The starting design is a 79-residue minibinder that lays its strands against two strands of its target, a DUF4265 domain-containing protein from Acidobacteriaceae. All structures here are computed, and whether binding rises or falls is a prediction that no measurement has confirmed.

Target sequence: MSESEEEFVKVVIDLPDAEDGVGGEGVWSVKVGEDRYEIRNSPWHTLEINFMDVVRAIASAENKNPVVQEVVRRGGHRAIQIVFCDEGMEKKDVVFARVEELGASCENADGKLYAIDLPPLVDFDSVADYLEECQGMGWLEQRYAAQPQAMGTEDLVN

Starting design: QSSLSRGVLRRFEAGNVTFYIGIDDDYDDDYDDDTVMLNVMLHRGRRIQQAPLRVPASRIEPGTPEFYELLEEIEALLQ

Structure prediction before any mutation:
Amino acid sequence: MSESEEEFVKVVIDLPDAEDGVGGEGVWSVKVGEDRYEIRNSPWHTLEINFMDVVRAIASAENKNPVVQEVVRRGGHRAIQIVFCDEGMEKKDVVFARVEELGASCENADGKLYAIDLPPLVDFDSVADYLEECQGMGWLEQRYAAQPQAMGTEDLVN
Amino acid sequence: QSSLSRGVLRRFEAGNVTFYIGIDDDYDDDYDDDTVMLNVMLHRGRRIQQAPLRVPASRIEPGTPEFYELLEEIEALLQ
């Protein structure tokens, strides 16, 4: 067992249009500087922040989770969210094996909803085309987070 | 060697599997004093699984044989 000191801490992404009682989505992160957090899971409700993005986040009090204020640096990851249909539930291992072979990662929050994380060097079209094929077989439905993301406030143009 | 914390996931590696484990800070409804709720994130290569898991409180101290047996059970459960 490794004695890594890396810890995940929770940051909150505000959901101002949602009256869901708490108004925020918690995501796991690693602190990488003063008020700087690198995102370590794919958000389910926000499509504007991706895995490995660095955000600036501020806690309103010492015992409160920091709340995201802005994305300061993009990690270059993209995401596709999928929901398995009943018919596709027995195909999950095949789908994930192929997605992983293409270089993407799969994160699950329940039994049917998955976030597919695509690192910057992964060919988005290859993953999306495969998932479109799976959708055509009736195994899953997908939605894209394919839109270019606004640059982080500390990203350099060049 | 330190105990697990609320609201923080600590990293534990075993072979090609990485666990991130902490005590769930949003749970305390109808509880059993002999158990705790954990937040668990398991990385198997490119596959990431998350789940809350209720486990015996006597098994969550890192560094004990009970804790490492628990990790093996969690890995098997989250297949």

On one side, the binder's first strand pairs with the target through a backbone hydrogen bond from Leu9 to target Phe8. Binder Leu9, Tyr20, Asn39 and Met41 gather around the target's aromatic Phe8 and Trp28, while binder Asp26 forms a salt bridge with target Lys10. On the other side, binder Arg46, Ile48 and Gln50 bond to the backbone of target Cys106 and Asn108, and binder Arg47 reaches toward a target helix. Each variant is compared with the template, the best design so far, which at first is this one.

The short version for V8R/L9M/R11K: likely worse binding. Binder Arg8 adds a salt bridge to target Glu7, which valine only rested against. Met9 keeps leucine's contacts, and Lys11 trades side-chain contact with target Ser4 for a backbone bond to it and a salt bridge to target Glu6. These apparent gains do not explain the decline, and the template stays.

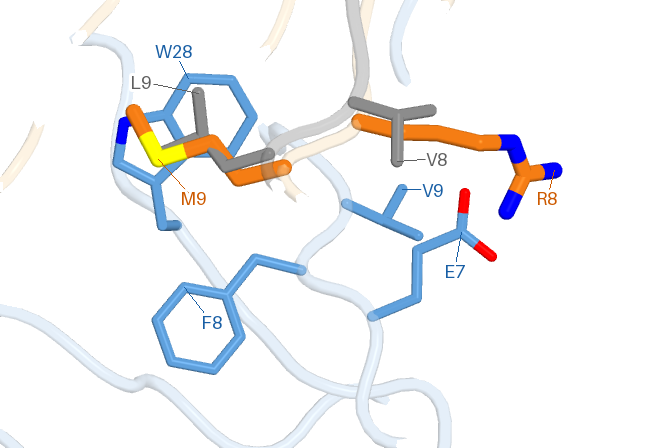
L9M and V8R beside target Glu7, Phe8 and Trp28, with old side chains gray, new ones orange and target residues blue. Throughout, dashed lines are the polar contacts of just the one model drawn; the discussion ignores those that don't recur across predictions.

Next comes Y20M/R47Q. Predicted call: greatly reduces binding. The variant has no reliable placement on the target, so its new contacts cannot be read. In the template, Tyr20 lies against target Phe8, while Arg47 touches target Phe96 and forms salt bridges with Asp93 and Glu100. Losing either the ring or the positive charge could be responsible.

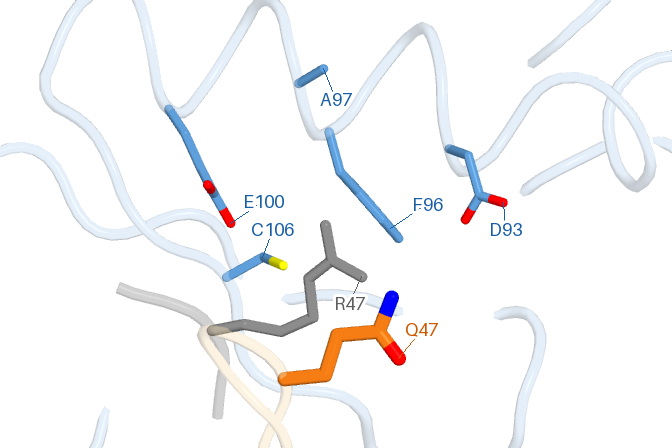
R47Q with target Asp93, Phe96 and Glu100.

Predicted binding after L9Q/F12K is much weaker, and the complex is left uncertain. Binder Phe12 has no lasting contact with the target, but Leu9 sits against target Phe8 and Trp28. A polar amide probably suits those rings poorly, although lysine at 12 could also disturb the binder's own strand.

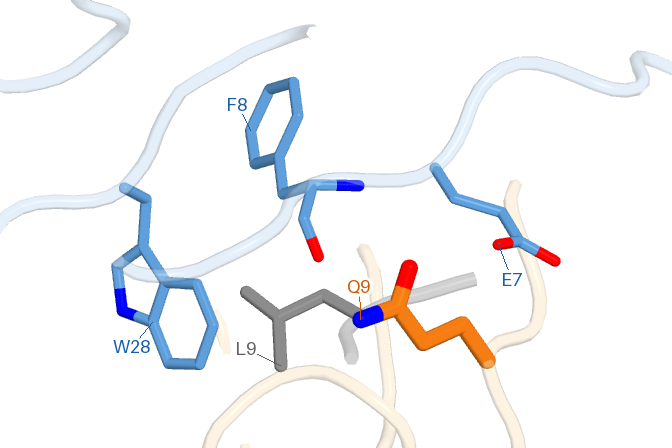
L9Q overlaid on the earlier pose, near target Phe8 and Trp28.

With L9M/R10L/R47K, expected binding goes down sharply, and no dependable arrangement emerges. Methionine at 9 has already proved compatible with docking, so suspicion shifts to its companions. Binder Arg10 only grazes target Glu6 and Glu7, but leucine removes a positive charge near them. Lys47 keeps its charge, yet may not match arginine's reach.

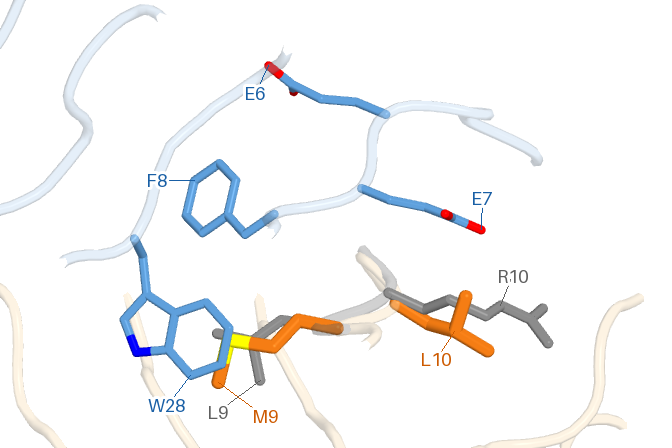
L9M and R10L overlaid on the earlier pose, near target Glu6, Glu7, Phe8 and Trp28.

For L9W/Y20F/R47P, the short version is likely far worse binding. Where this binder would sit is unclear. Tryptophan may crowd the space Leu9 fills beside target Phe8 and Trp28, while Phe20 merely drops a hydroxyl. Proline removes Arg47's charge and lacks the backbone NH that strands use for pairing.

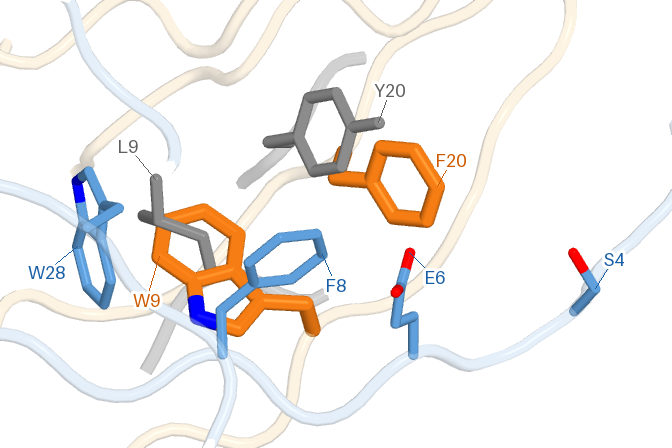
L9W and Y20F with target Phe8 and Trp28.

The predicted call on E13M/N39R/Y68K is that it greatly reduces binding, leaving no credible docked structure. Of these binder positions, only Asn39 consistently touches the target, at Trp28. A long, charged arginine may fit badly there, though the strand swap at 13 and helix swap at 68 could act through the binder's fold.

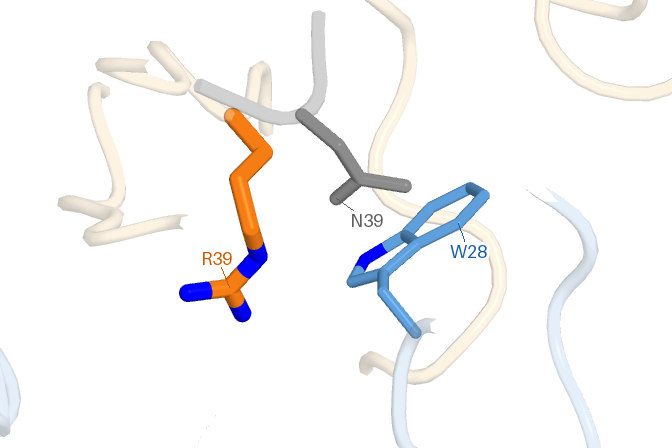
N39R beside target Trp28.

Binding after F12Y/F19Y is predicted to be about the same. Each swap adds a hydroxyl to a binder ring that makes no sustained target contact before or after. Elsewhere, binder Val8 now touches target Val9 and binder Arg10 forms a salt bridge with target Glu7, without evident benefit. The starting design remains the template.

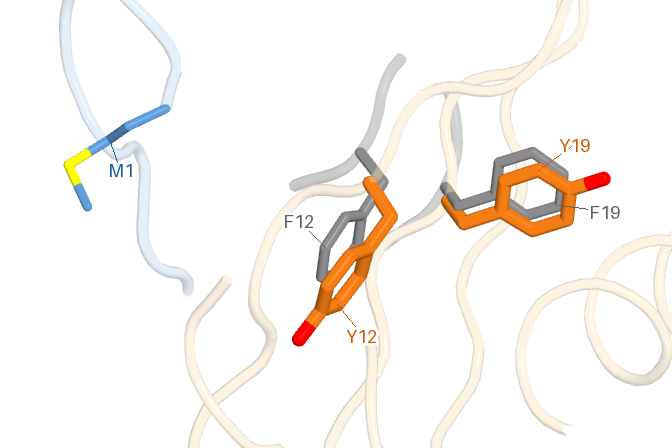
F12Y and F19Y with target Met1.

What happens to modelled binding with L9P/R47K/Q50A is that it drops steeply, and the partners find no convincing fit. Proline cannot donate a backbone hydrogen bond, which may break the pairing of binder position 9 with target Phe8. Alanine cannot make Gln50's side-chain bond to target Glu107, and lysine shortens the side chain at 47. Any of these could contribute.

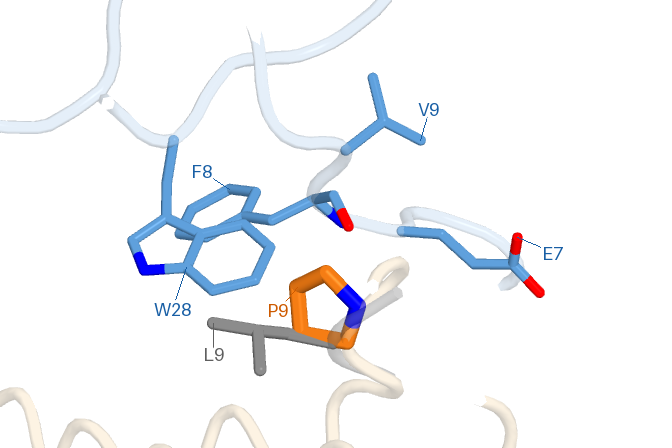
L9P overlaid on the earlier pose, near target Phe8 and Trp28.

The short version for L9M/R11Q/E13L: likely much worse binding, with no trustworthy complex to inspect. Binder Arg11 lies against target Ser4, in a stretch rich in glutamate, so a neutral glutamine may weaken the attraction. Glu13 has no regular target partner, and the shares of Leu13 and Met9 are unknown.

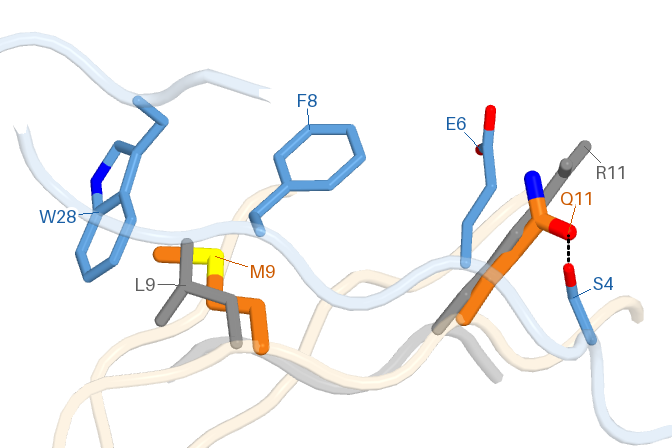
L9M and R11Q with target Ser4, Glu6, Phe8 and Trp28.

Now take E13K/R46N. Predicted call: sharply reduces binding. Its position on the target is unresolved. In the template, Arg46 extends from a loop across target Glu100, Gly103, Ala104 and Ser105, hydrogen bonding to the backbones of Gly103 and Cys106. Asparagine is probably too short to cover that surface, though the charge reversal at 13 may also matter.

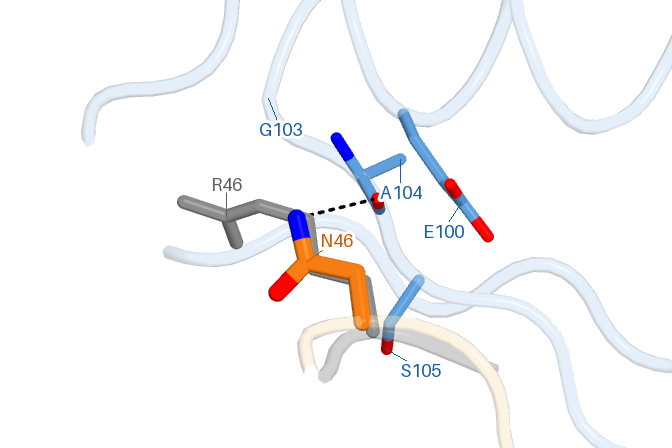
R46N with target Glu100, Gly103, Ala104 and Ser105.

Expected binding after Y20E/N39Q/R46L is far weaker, again without a well-defined complex. Both sides of the interface change together. Glutamate replaces the ring beside target Phe8 with a charge, glutamine lengthens the side chain beside target Trp28, and leucine lacks the polar tip that Arg46 offers target Gly103.

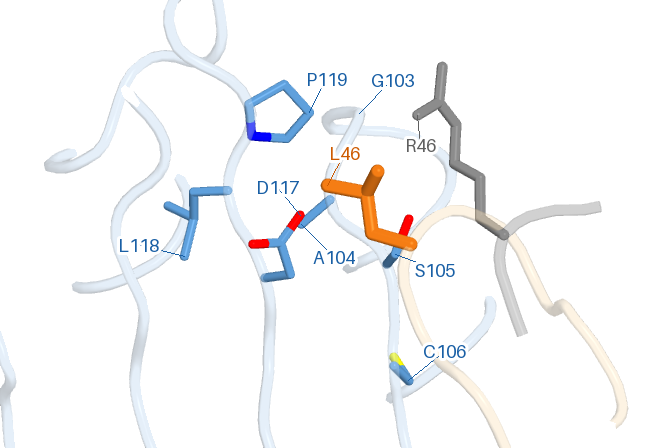
R46L overlaid on the earlier pose, near target Gly103, Ala104, Ser105 and Cys106.

With R46L/Q50E, predicted binding falls a long way, and the docking is uncertain. Besides losing Arg46, the binder turns the amide that bonds to target Glu107 into a carboxylate. The like charges would be expected to repel, but the two swaps cannot be judged separately.

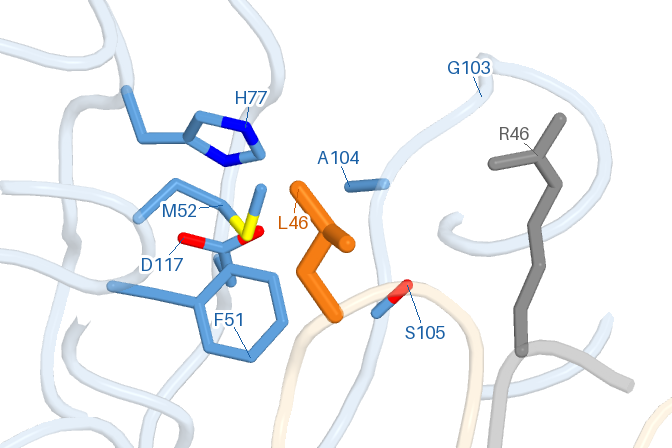
R46L overlaid on the earlier pose, near target Phe51, Gly103, Ala104 and Ser105.

In short, R47Q/Q50E/Y68W likely binds far worse. No placement is secure. The binder's fourth strand loses the positive charge facing target Asp93 and Glu100 and gains a negative one near target Glu107, plausibly a poor match for this acidic surface. Binder Tyr68 is not a regular contact, so tryptophan's effect there is unclear.

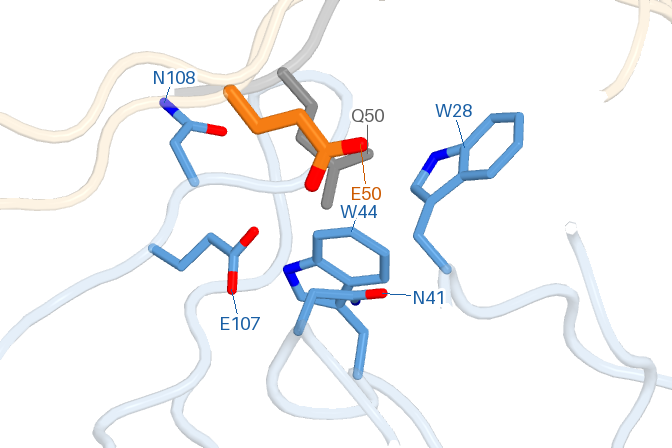
Q50E with target Asn41, Trp44, Glu107 and Asn108.

The predicted call for N39A/R46N/Y68D is a large reduction in binding, with no dependable docked form. Alanine trims the side chain beside target Trp28, and aspartate puts a charge into the binder's helix. The short Asn46 is shared with an earlier steep decline, which makes it a suspect without isolating it.

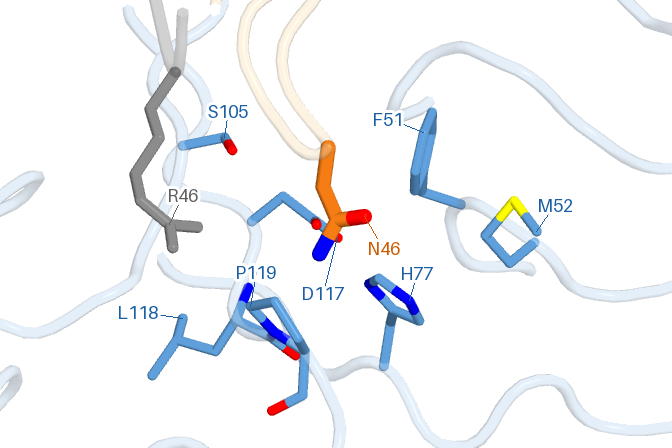
R46N overlaid on the earlier pose, near target Phe51, Ser105 and Asp117.

Modelled binding after R46V/R47E is much weaker, and the binder settles nowhere convincingly. Valine is too short to span Arg46's patch around target Gly103, and glutamate would face the target's Asp93 and Glu100 with their own charge. Since only these two positions change, at least one of the arginines appears important.

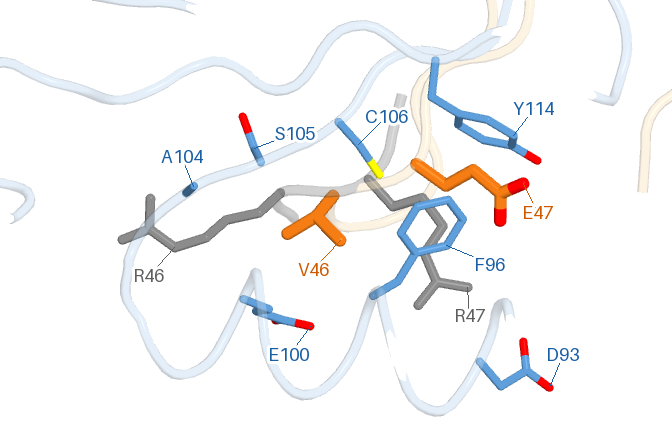
R46V and R47E with target Asp93, Phe96, Glu100 and Ser105.

What happens with E13W/Y20R is that expected binding goes down heavily, leaving the complex ill-defined. Arginine replaces the binder ring that meets target Phe8 and may fit that nonpolar patch poorly. The bulky tryptophan at 13, a position without a stable target contact, could also be to blame.

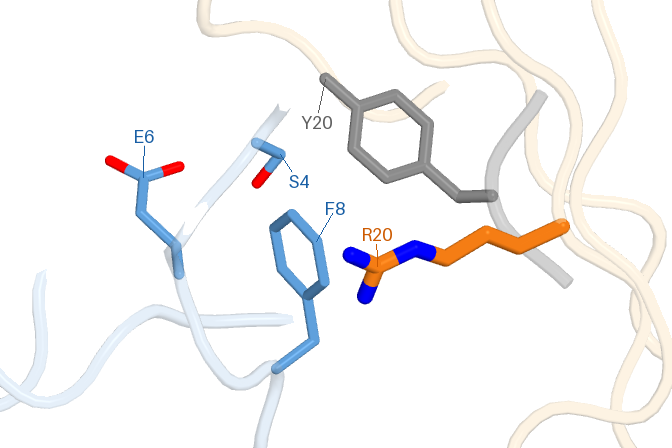
Y20R with target Ser4, Glu6 and Phe8.

The short version for Q50H/I60T: likely far better binding. Binder His50 keeps glutamine's hydrogen bond to target Glu107 and its backbone pairing with Asn108, and now also nestles against target Asn41, Trp44, Glu107 and Ala109. A compact ring that can still donate a hydrogen bond seems well suited to this spot. Loop position 60 has no persistent target contact as either isoleucine or threonine, so histidine is the likelier cause, although it is not tested alone. Both swaps enter the new template.

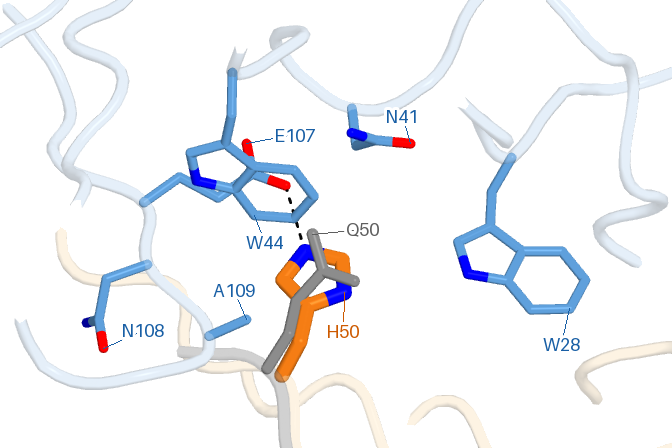
Q50H with target Asn41, Trp44, Glu107, Asn108 and Ala109.

On that template comes G7V/H50W. Predicted call: greatly reduces binding. The variant cannot be placed reliably. Tryptophan may be too large for the niche His50 occupies by target Asn41 and Trp44. Binder Gly7 skims target Phe8, Val9, Lys10 and Trp28, so a branched valine could collide there or strain the loop. Neither swap is kept.

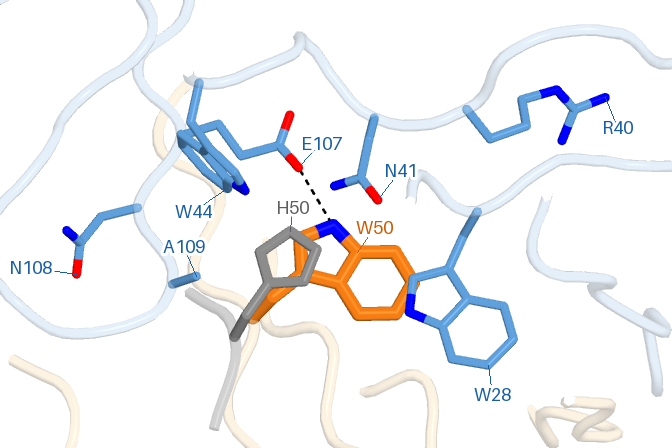
H50W with target Asn41, Trp44, Glu107 and Ala109.

Predicted binding after N39A/H43R/Q49N is stronger. Binder Ala39 only brushes target Trp28, where asparagine made fuller contact, and binder Met41 loses its contact with that ring too. Arg43 comes lightly against target Phe51 and Ser105, which histidine did not regularly reach, and Asn49 stays as marginal to target Asn108 as glutamine was. Elsewhere, binder Asp25 gains a salt bridge with target Lys10. That bridge may help, but the contacts do not clearly explain the gain. Alanine at 39 is evidently tolerable in this setting, and all three swaps are kept.

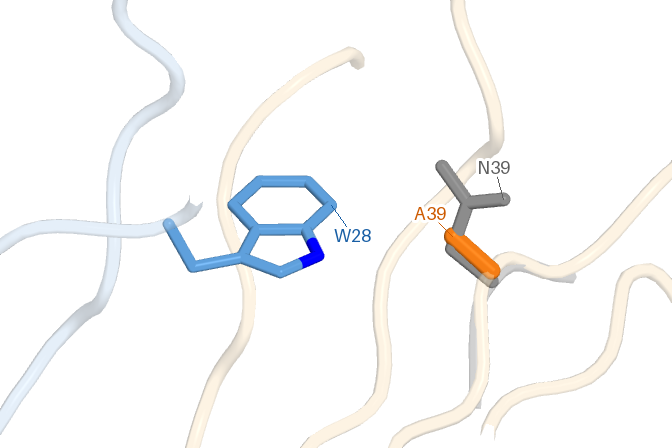
N39A beside target Trp28.

The best design overall is therefore the start plus N39A/H43R/Q49N/Q50H/I60T. It is predicted to bind far better than the start, and its modelled interface is well defined.

Final design: QSSLSRGVLRRFEAGNVTFYIGIDDDYDDDYDDDTVMLAVMLRRGRRINHAPLRVPASRTEPGTPEFYELLEEIEALLQ

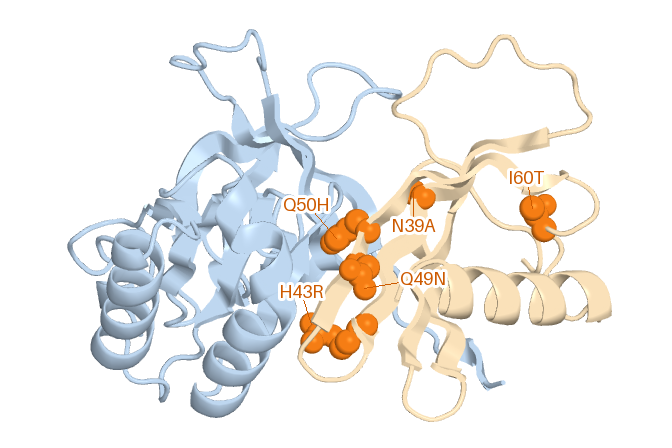
The whole final complex, with the target pale blue, the binder pale orange and side chains that differ from the start shown as orange spheres.

In this complex, the binder's first strand also follows the target's N-terminus. Binder Arg11 and Glu13 pair with the backbones of target Ser4 and Ser2, binder Arg10 forms a salt bridge with target Glu3, and binder Ala14, Tyr68 and Leu71 meet target Met1.

The predictions favor a binder that pairs with both target strands and matches the side chains around them, though swaps made in groups leave each individual preference an inference. Around target Phe8, they favor leucine at binder position 9, which also meets Trp28, with tyrosine at 20 and methionine at 41. Position 39 can be small, and aspartates at 25 and 26 complement target Lys10. Along target Cys106 to Asn108, they favor long, positive arginines at 46 and 47, isoleucine at 48, and a compact, hydrogen-bonding histidine at 50 beside target Trp44 and Glu107.

They disfavor proline in the pairing strands, polar or charged replacements at 9 and 20, shorter side chains at 46 and 47, and acidic ones at 47 or 50. Extra bulk at 7, 9, 39 or 50 is also suspect, and added salt bridges alone are no assurance of better predicted binding.